Editing a minibinder against a NicS C-terminal domain protein

The target was a Paenibacillus protein containing the C-terminal domain of the HTH-type transcriptional repressor NicS: MVKRADQTGEQITGSFISELLKDEQVLQDASAFKTFLEYWTRQTVSFLLEHRSYLRILFWEAAEGWKTWNQITYRPEDDPQMHELAMAAQRNGILRQDLDPALFPMLIMNVIAMTLQSSSRFEHLFGSPDSPQIREQTTQQIVQFIIHGVMEPSLL

The starting design was a 66-residue minibinder: MEEFKGFDPIWVLYAAVEDYGLTTVEEALAFRKAMKDEGYPVLPESDAIIIARRAIEFRERERRRR

A model of the two together, with the target as the first chain:
Amino acid sequence: MVKRADQTGEQITGSFISELLKDEQVLQDASAFKTFLEYWTRQTVSFLLEHRSYLRILFWEAAEGWKTWNQITYRPEDDPQMHELAMAAQRNGILRQDLDPALFPMLIMNVIAMTLQSSSRFEHLFGSPDSPQIREQTTQQIVQFIIHGVMEPSLL
Amino acid sequence: MEEFKGFDPIWVLYAAVEDYGLTTVEEALAFRKAMKDEGYPVLPESDAIIIARRAIEFRERERRRR
Repeated sequence: MVKRADQTGEQITGSFISELLKDEQVLQDASAFKTFLEYWTRQTVSFLLEHRSYLRILFWEAAEGWKTWNQITYRPEDDPQMHELAMAAQRNGILRQDLDPALFPMLIMNVIAMTLQSSSRFEHLFGSPDSPQIREQTTQQIVQFIIHGVMEPSLL
Repeated sequence: MEEFKGFDPIWVLYAAVEDYGLTTVEEALAFRKAMKDEGYPVLPESDAIIIARRAIEFRERERRRR
């Protein structure tokens, strides 16, 4: 849509996710969707661990009622591409039918972010977050929690 | 720039402020333009100004807290 070239950045903002997920197989194949969830979750965990200031900003925004993020037009939690992806996966029987697809990205992000933000408080239970083995075990638990929490159980 | 492939442009902008030590909105907008020229998704400019200002403010608060 060439007329949106003058509205700088707007056309680019949402295209990355649609480019990654335009393969209809991810939306129709449970094994492919499971692989996508694991990849996306692991990339998200890695990013947040490498950029811990983002975790603190996220919780700072939450404590202030999201006022900065409410001022912008871009809303990643309302990203229509991710919502449409969740609805399509649910129509295809990949996501559990009792999950509200509007909550899909928010629930996943909250599980990841809160678990990682809380890890130092719970070192006595989980071990040091500086240990690569503890980090991998935690990541694997997050991955399994998300997969079994959102995907249709009979496909697992 | 490859390290930011696949990530939300809000996340990318916050991370760039930290990793590249960006201290002004102009520097953040220059980074945004570089990402856009490489074909990555970026925030609309008005959104990027708001987010960059907040990211720089937070980074400054974190430095003082230490």

The largely helical target site offered aromatic and aliphatic side chains (F47, Y54, I57, W60, W69, I72, Y74) beside charged ones (R56, E61, E64). All structures were predicted, and every binding outcome was computed from them rather than measured. Below, residues belong to the binder unless marked as the target's. Each candidate was built on and compared with the current lead, initially the starting design.

1. With D8L+D47L+I51Y, predicted binding suffered greatly. The candidate could not be placed reliably on the target. D8 had hydrogen-bonded to target Y74, and D47 to target T73 and the T73 and Y74 backbone, bonds that leucine side chains cannot make. Tyrosine may also have crowded target I72, where I51 had rested.

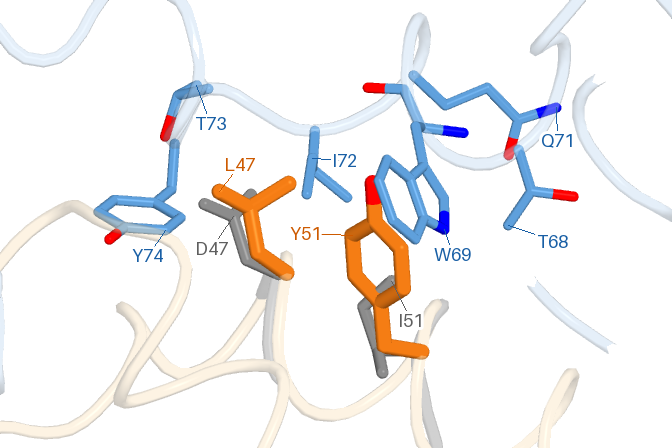
I51Y and D47L overlaid on the earlier pose near target I72, T73 and Y74, with old side chains gray, new ones orange and target residues blue. Each close-up shows one of several predicted models, with close polar atoms joined by dashes; a bond that most other predictions lack is treated as absent in the text.

2. In the model, P9V+E57W+R65K appeared to compromise binding severely. P9 had lain against target Y74, E57 against target W60, and R65 near the like-charged target R56. No dependable arrangement emerged to show which replacement was responsible.

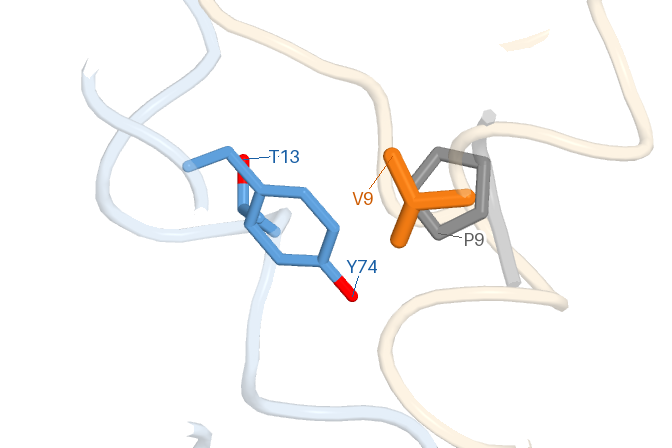
P9V overlaid on the earlier pose, near target T13 and Y74.

3. For Y40F+R54K, the computed result was parity with the current lead. Lysine kept arginine's salt bridges to target E61 and E64 but lost its contact with target W60 and hydrogen bond to target T68, suggesting that the charge mattered most. Position 40 made no lasting contact in either form.

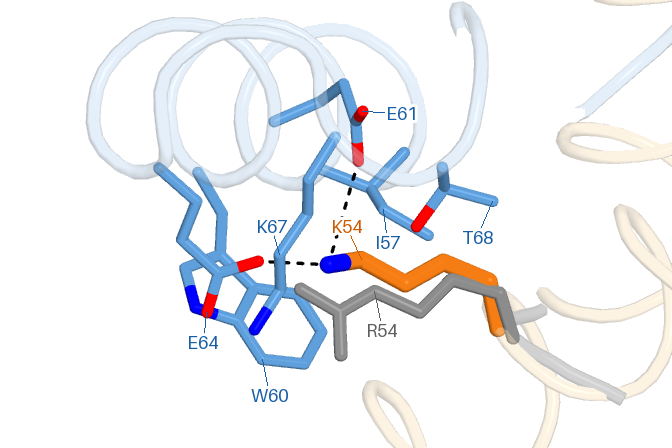
R54K beside target W60, E61, E64 and T68.

4. Given W11Q+R54K, affinity was expected to increase greatly. Q11 still met target F47 and Y54, without tryptophan's hydrogen bond to the latter or its reach to target M109. K54 held both salt bridges. The binder shifted, bringing D8, P41 and P44 against target F16, G14 and E10, respectively. Since R54K had been part of a neutral candidate, the smaller residue at 11 probably allowed better seating. This became the current lead.

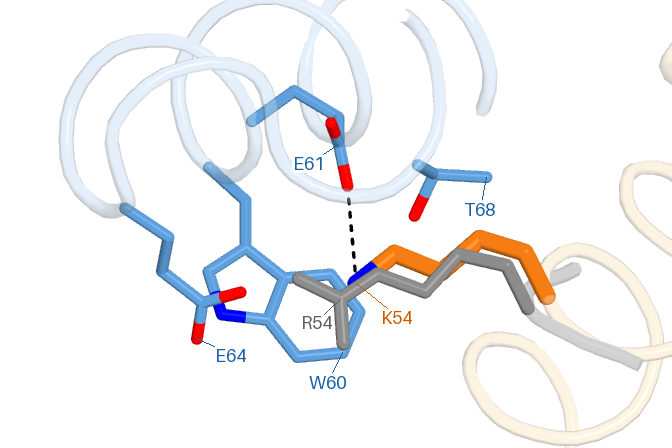
R54K among target W60, E61, E64 and T68.

5. With A15S+P44S+I50H, modelled binding suffered. S15 kept alanine's contact with target H51 but lost target F47, and S44 gave up proline's contacts with target D6, E10 and Q11. H50 still met target Q71 and I72 as the binder moved. The lost nonpolar packing may explain the decline.

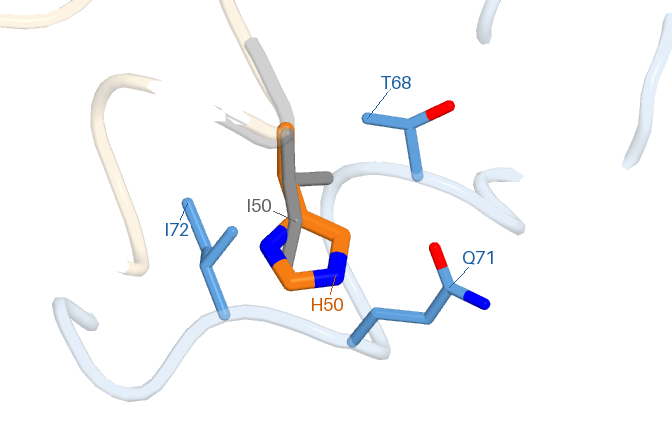
I50H near target Q71 and I72, with the old binder overlaid on the new pose.

6. By prediction, E3Q+F7Q appeared to weaken binding sharply. F7 had covered target Q43 and F47, whereas Q7 reached only the latter, and the previously free position 3 merely grazed target F47 and H51. E18 also lost its hydrogen bond to target S53, so the cost may have extended beyond the edited loop.

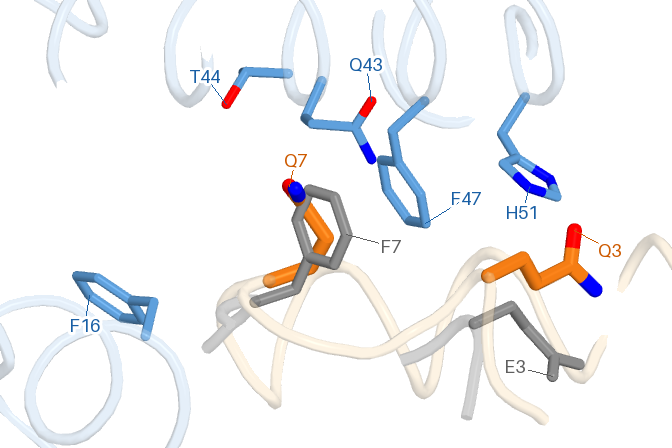
F7Q and E3Q near target Q43, F47 and H51.

7. For G6P+Q11W+P41G, the computed result was a loss. Position 6 stayed marginal. The restored tryptophan added target H51 to its contacts, but the binder shifted, and G41 abandoned proline's packing against target G14, S15 and F16. This fitted a preference for glutamine at 11, although a loosened loop could also explain it.

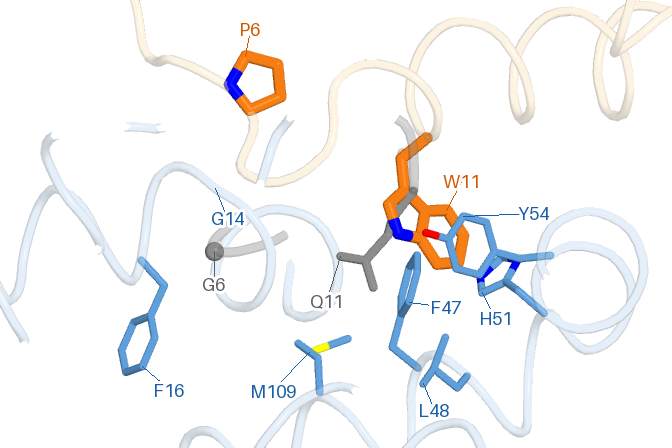
Q11W and G6P near target G14, F47, H51 and Y54.

8. Given Y14Q+E45A+I50L, affinity was expected to decrease greatly. Y14 had nestled against target Y54, I57 and W69, a hydrophobic patch that probably suited glutamine poorly. However, E45 had made a backbone hydrogen bond to target E10, and I50 had met target Q71 and I72. The new complex was too uncertain to separate these effects.

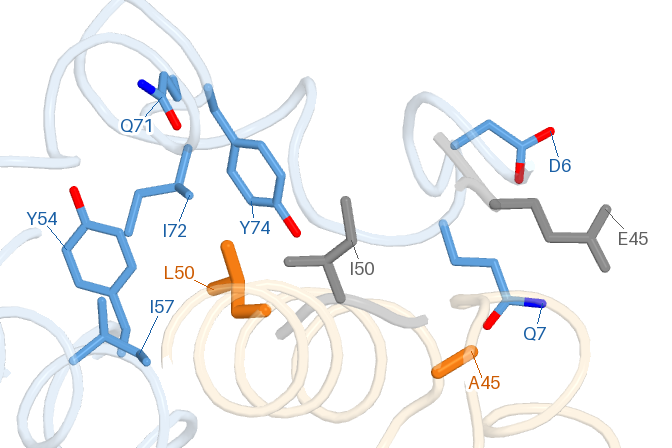
I50L and E45A with target D6, Q7, Q71 and I72.

9. With Y14I+A34R+F58A, predicted binding fell steeply. No trustworthy placement was found. F58 had spanned target S53, R56, I57 and W60, a surface alanine could hardly cover. That loss was a plausible cause, though the ring at 14 also went, and the noncontacting position 34 gained a charge.

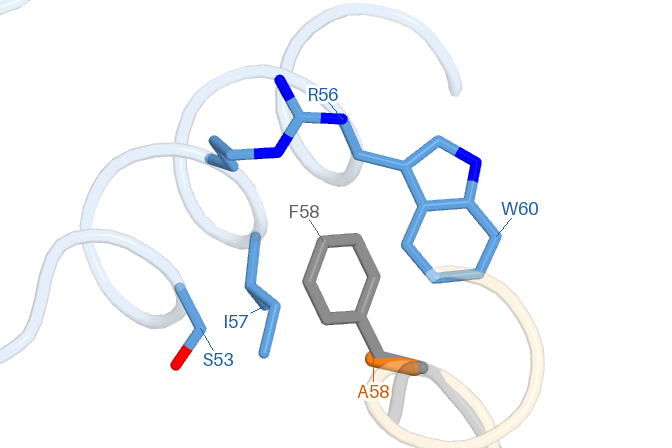
F58A overlaid on the earlier pose, near target S53, R56, I57 and W60.

10. In the model, D8E+R61H+R66Q appeared to compromise binding. The longer E8 exchanged packing against target F16 and P76 for a hydrogen bond to target Y74. H61 still met target W60, and position 66 stayed free. The new bond perhaps failed to offset other losses, including E18's bond to target S53.

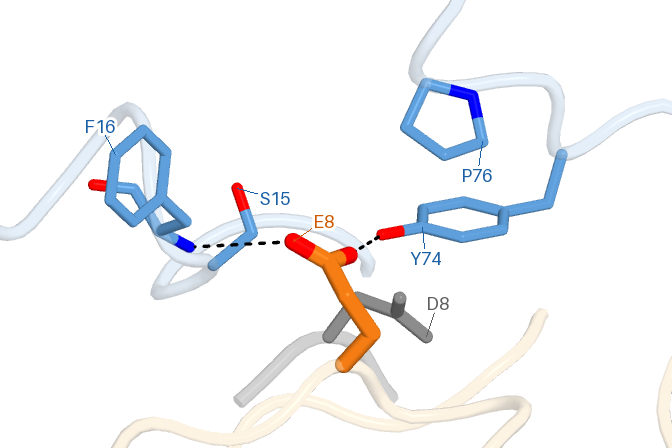
D8E beside target F16, Y74 and P76.

11. For F7I+P9L+I50N, the computed result was a large loss. Each position shed a partner: 7 lost target Q43, 9 lost target I12, and 50 lost target Q71. L9 gained a backbone hydrogen bond to target Y74, apparently too little to compensate for the thinner packing.

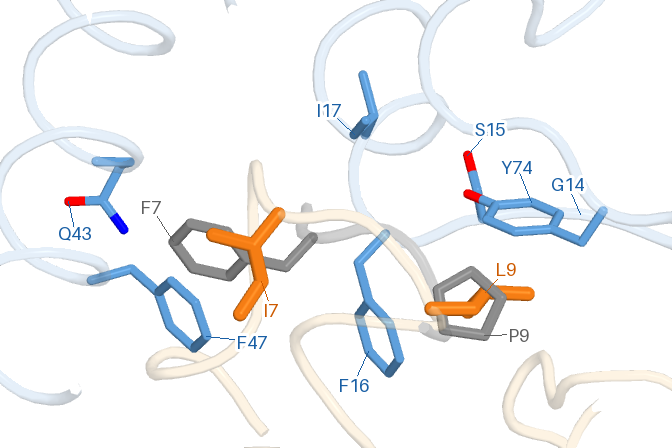
F7I and P9L near target Q43, F47 and Y74.

12. After E3Q+F4Y+Y14I, affinity was expected to increase. I14 retained tyrosine's contacts with target Y54, I57 and W69, while I51 gained target W69 and E57 regained target W60. Neither Q3 nor Y4 touched the target consistently. A compact hydrophobic residue evidently sufficed at 14, making Y14I a less likely culprit in candidate 9. All three edits entered the current lead.

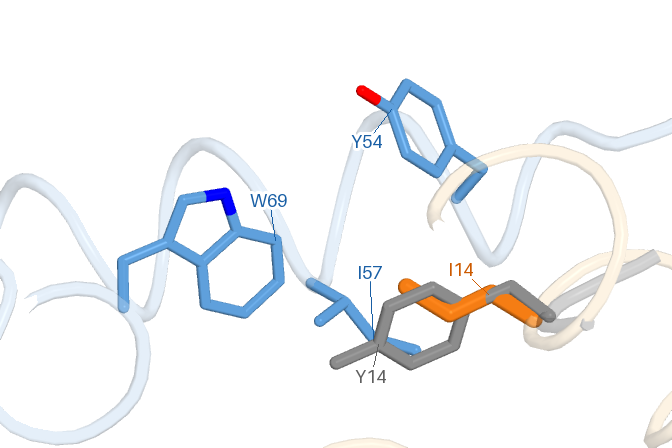
Y14I beside target Y54, I57 and W69.

13. With G6H+I10T+V42P, modelled binding suffered badly. The binder's position became uncertain. I10 had sat among target W69, I72 and Y74, where a smaller, polar threonine would probably fit poorly. G6 and V42 had only brushed the target, but removing glycine or adding proline can also reshape a loop.

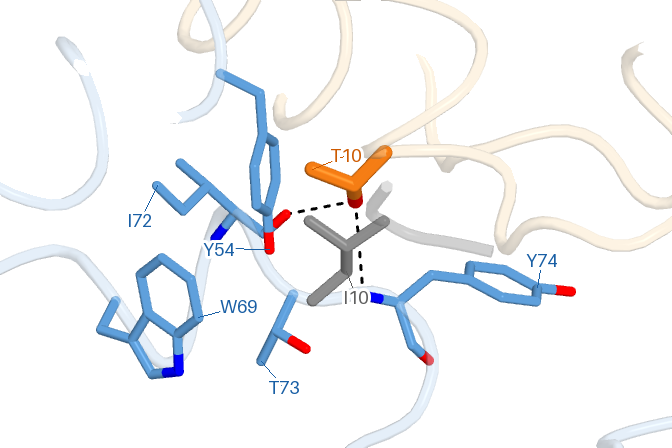
I10T among target W69, I72 and Y74.

14. By prediction, P41E+D47I appeared to impair binding severely. I47 still touched target I72 but lost aspartate's hydrogen bonds to target T73 and Y74. In the shifted complex, E41 left target I12 and F16 for a hydrogen bond to target Y74 and a salt bridge with target R75. As in candidate 1, D47's bonds seemed hard to replace.

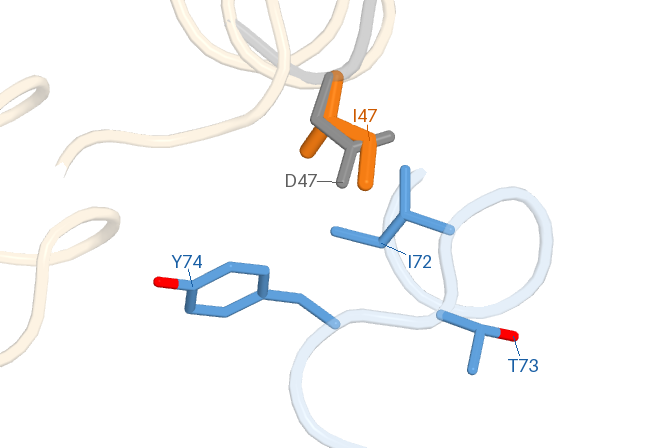
D47I near target I72, T73 and Y74, with the old binder overlaid on the new pose.

15. For F7D+R32E, the computed result was a large loss. The binder moved, and D7 left target Q43 and F47, only skimming target T13 and G14. Burying a carboxylate against an aromatic ring is costly, which may explain the retreat. Position 32 had no stable partner before or after.

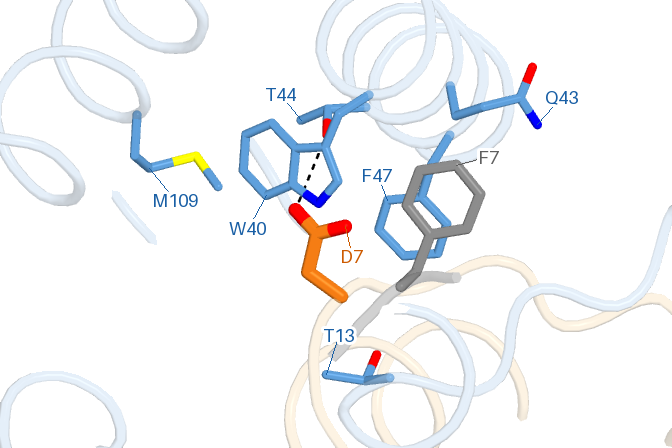
F7D with target T13, Q43 and F47.

16. Given F7Q+S46A+R59E, affinity was expected to rise. Q7 kept target F47, A46 stayed clear of the interface, and E59 made a new hydrogen bond to target S53. Q3 now bonded to target H51 and Y4 lay against target F47, though I14 traded target W69 for S53. Y4, absent from candidate 6, may have replaced the aromatic packing of F7. This became the current lead.

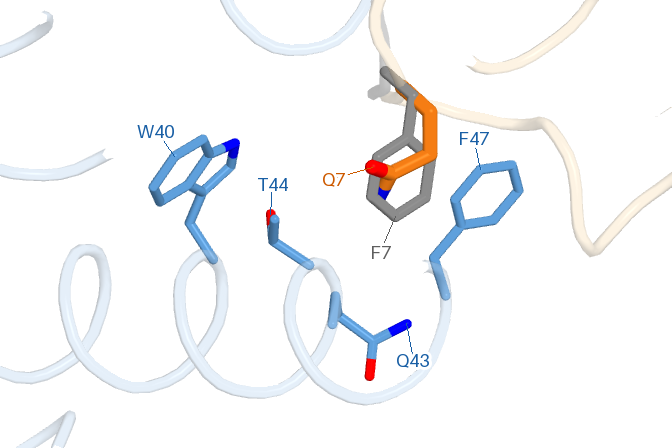
F7Q beside target Q43, T44 and F47.

17. With D8N+A15G+I50V, predicted binding was essentially unaffected. N8 exchanged target Y74 for F16 and P76, G15 loosened its contact with target F47 and H51, and V50 kept target Q71 and I72. These modest changes seemed tolerable together, but were not carried forward.

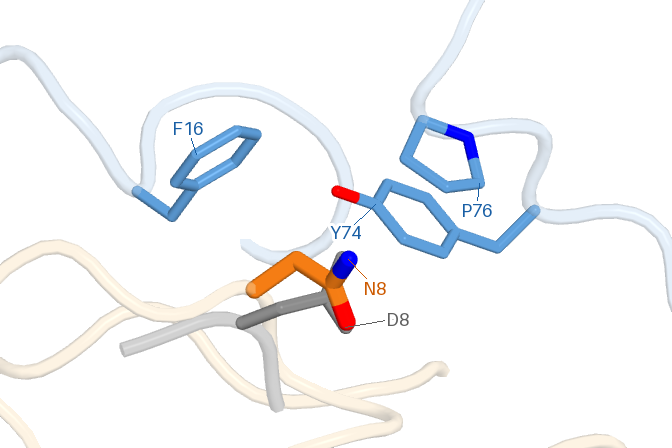
D8N near target F16, Y74 and P76.

18. In the model, I50Y+E62W appeared to compromise binding severely. Tryptophan could not keep E62's salt bridge with target R56, and tyrosine may have been too bulky beside target Q71 and I72. Without a credible complex, both explanations remained tentative.

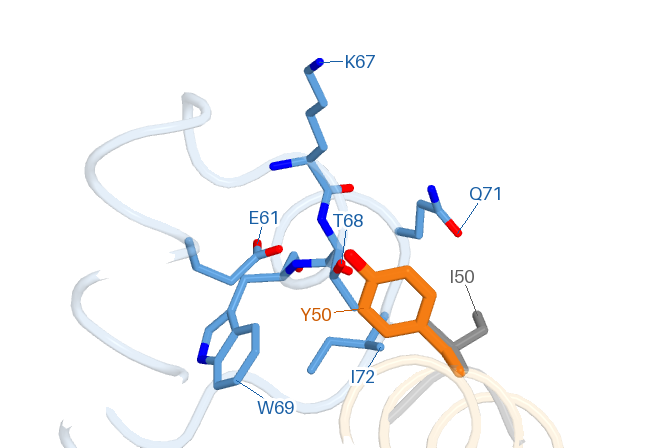
I50Y overlaid on the earlier pose, near target T68, Q71 and I72.

Candidate 16 was the best overall, carrying E3Q+F4Y+F7Q+W11Q+Y14I+S46A+R54K+R59E. Its interface was confidently modelled, and its predicted binding far exceeded that of the starting design.

Its sequence was: MEQYKGQDPIQVLIAAVEDYGLTTVEEALAFRKAMKDEGYPVLPEADAIIIARKAIEFEERERRRR

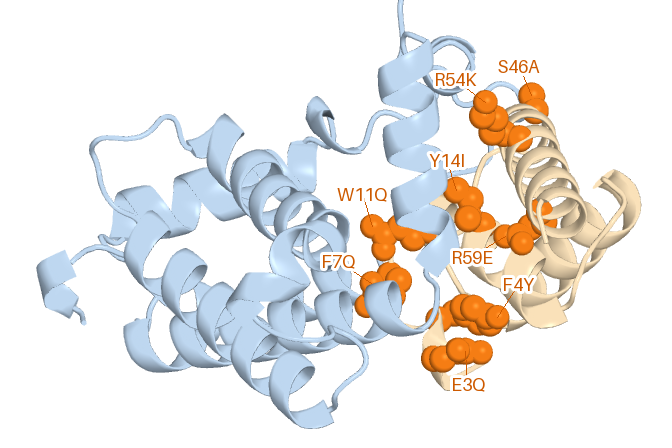
The final complex, with the target pale blue, the binder pale orange and side chains that differ from the start as orange spheres.

The predictions favored a hydrophobic center, with I10 against target W69 and Y74, I14 against target Y54 and I57, I51 and a compact aliphatic residue at 50 against target I72, and F58 across target I57 and W60. Around it they favored D47 bonding to the target T73–Y74 loop, a positive charge at 54 facing target E61 and E64, and glutamates near target S53 and R56. They also preferred glutamine to tryptophan at 11, and an aromatic residue at 4 or 7 beside target F47. They disfavored candidates with a hydrophobic residue at 47, polar ones at 10 or 14, aspartate at 7, a ring at 50, alanine at 58, or replacements for P41 and P44. Because edits always came in groups, each of these preferences remained an inference.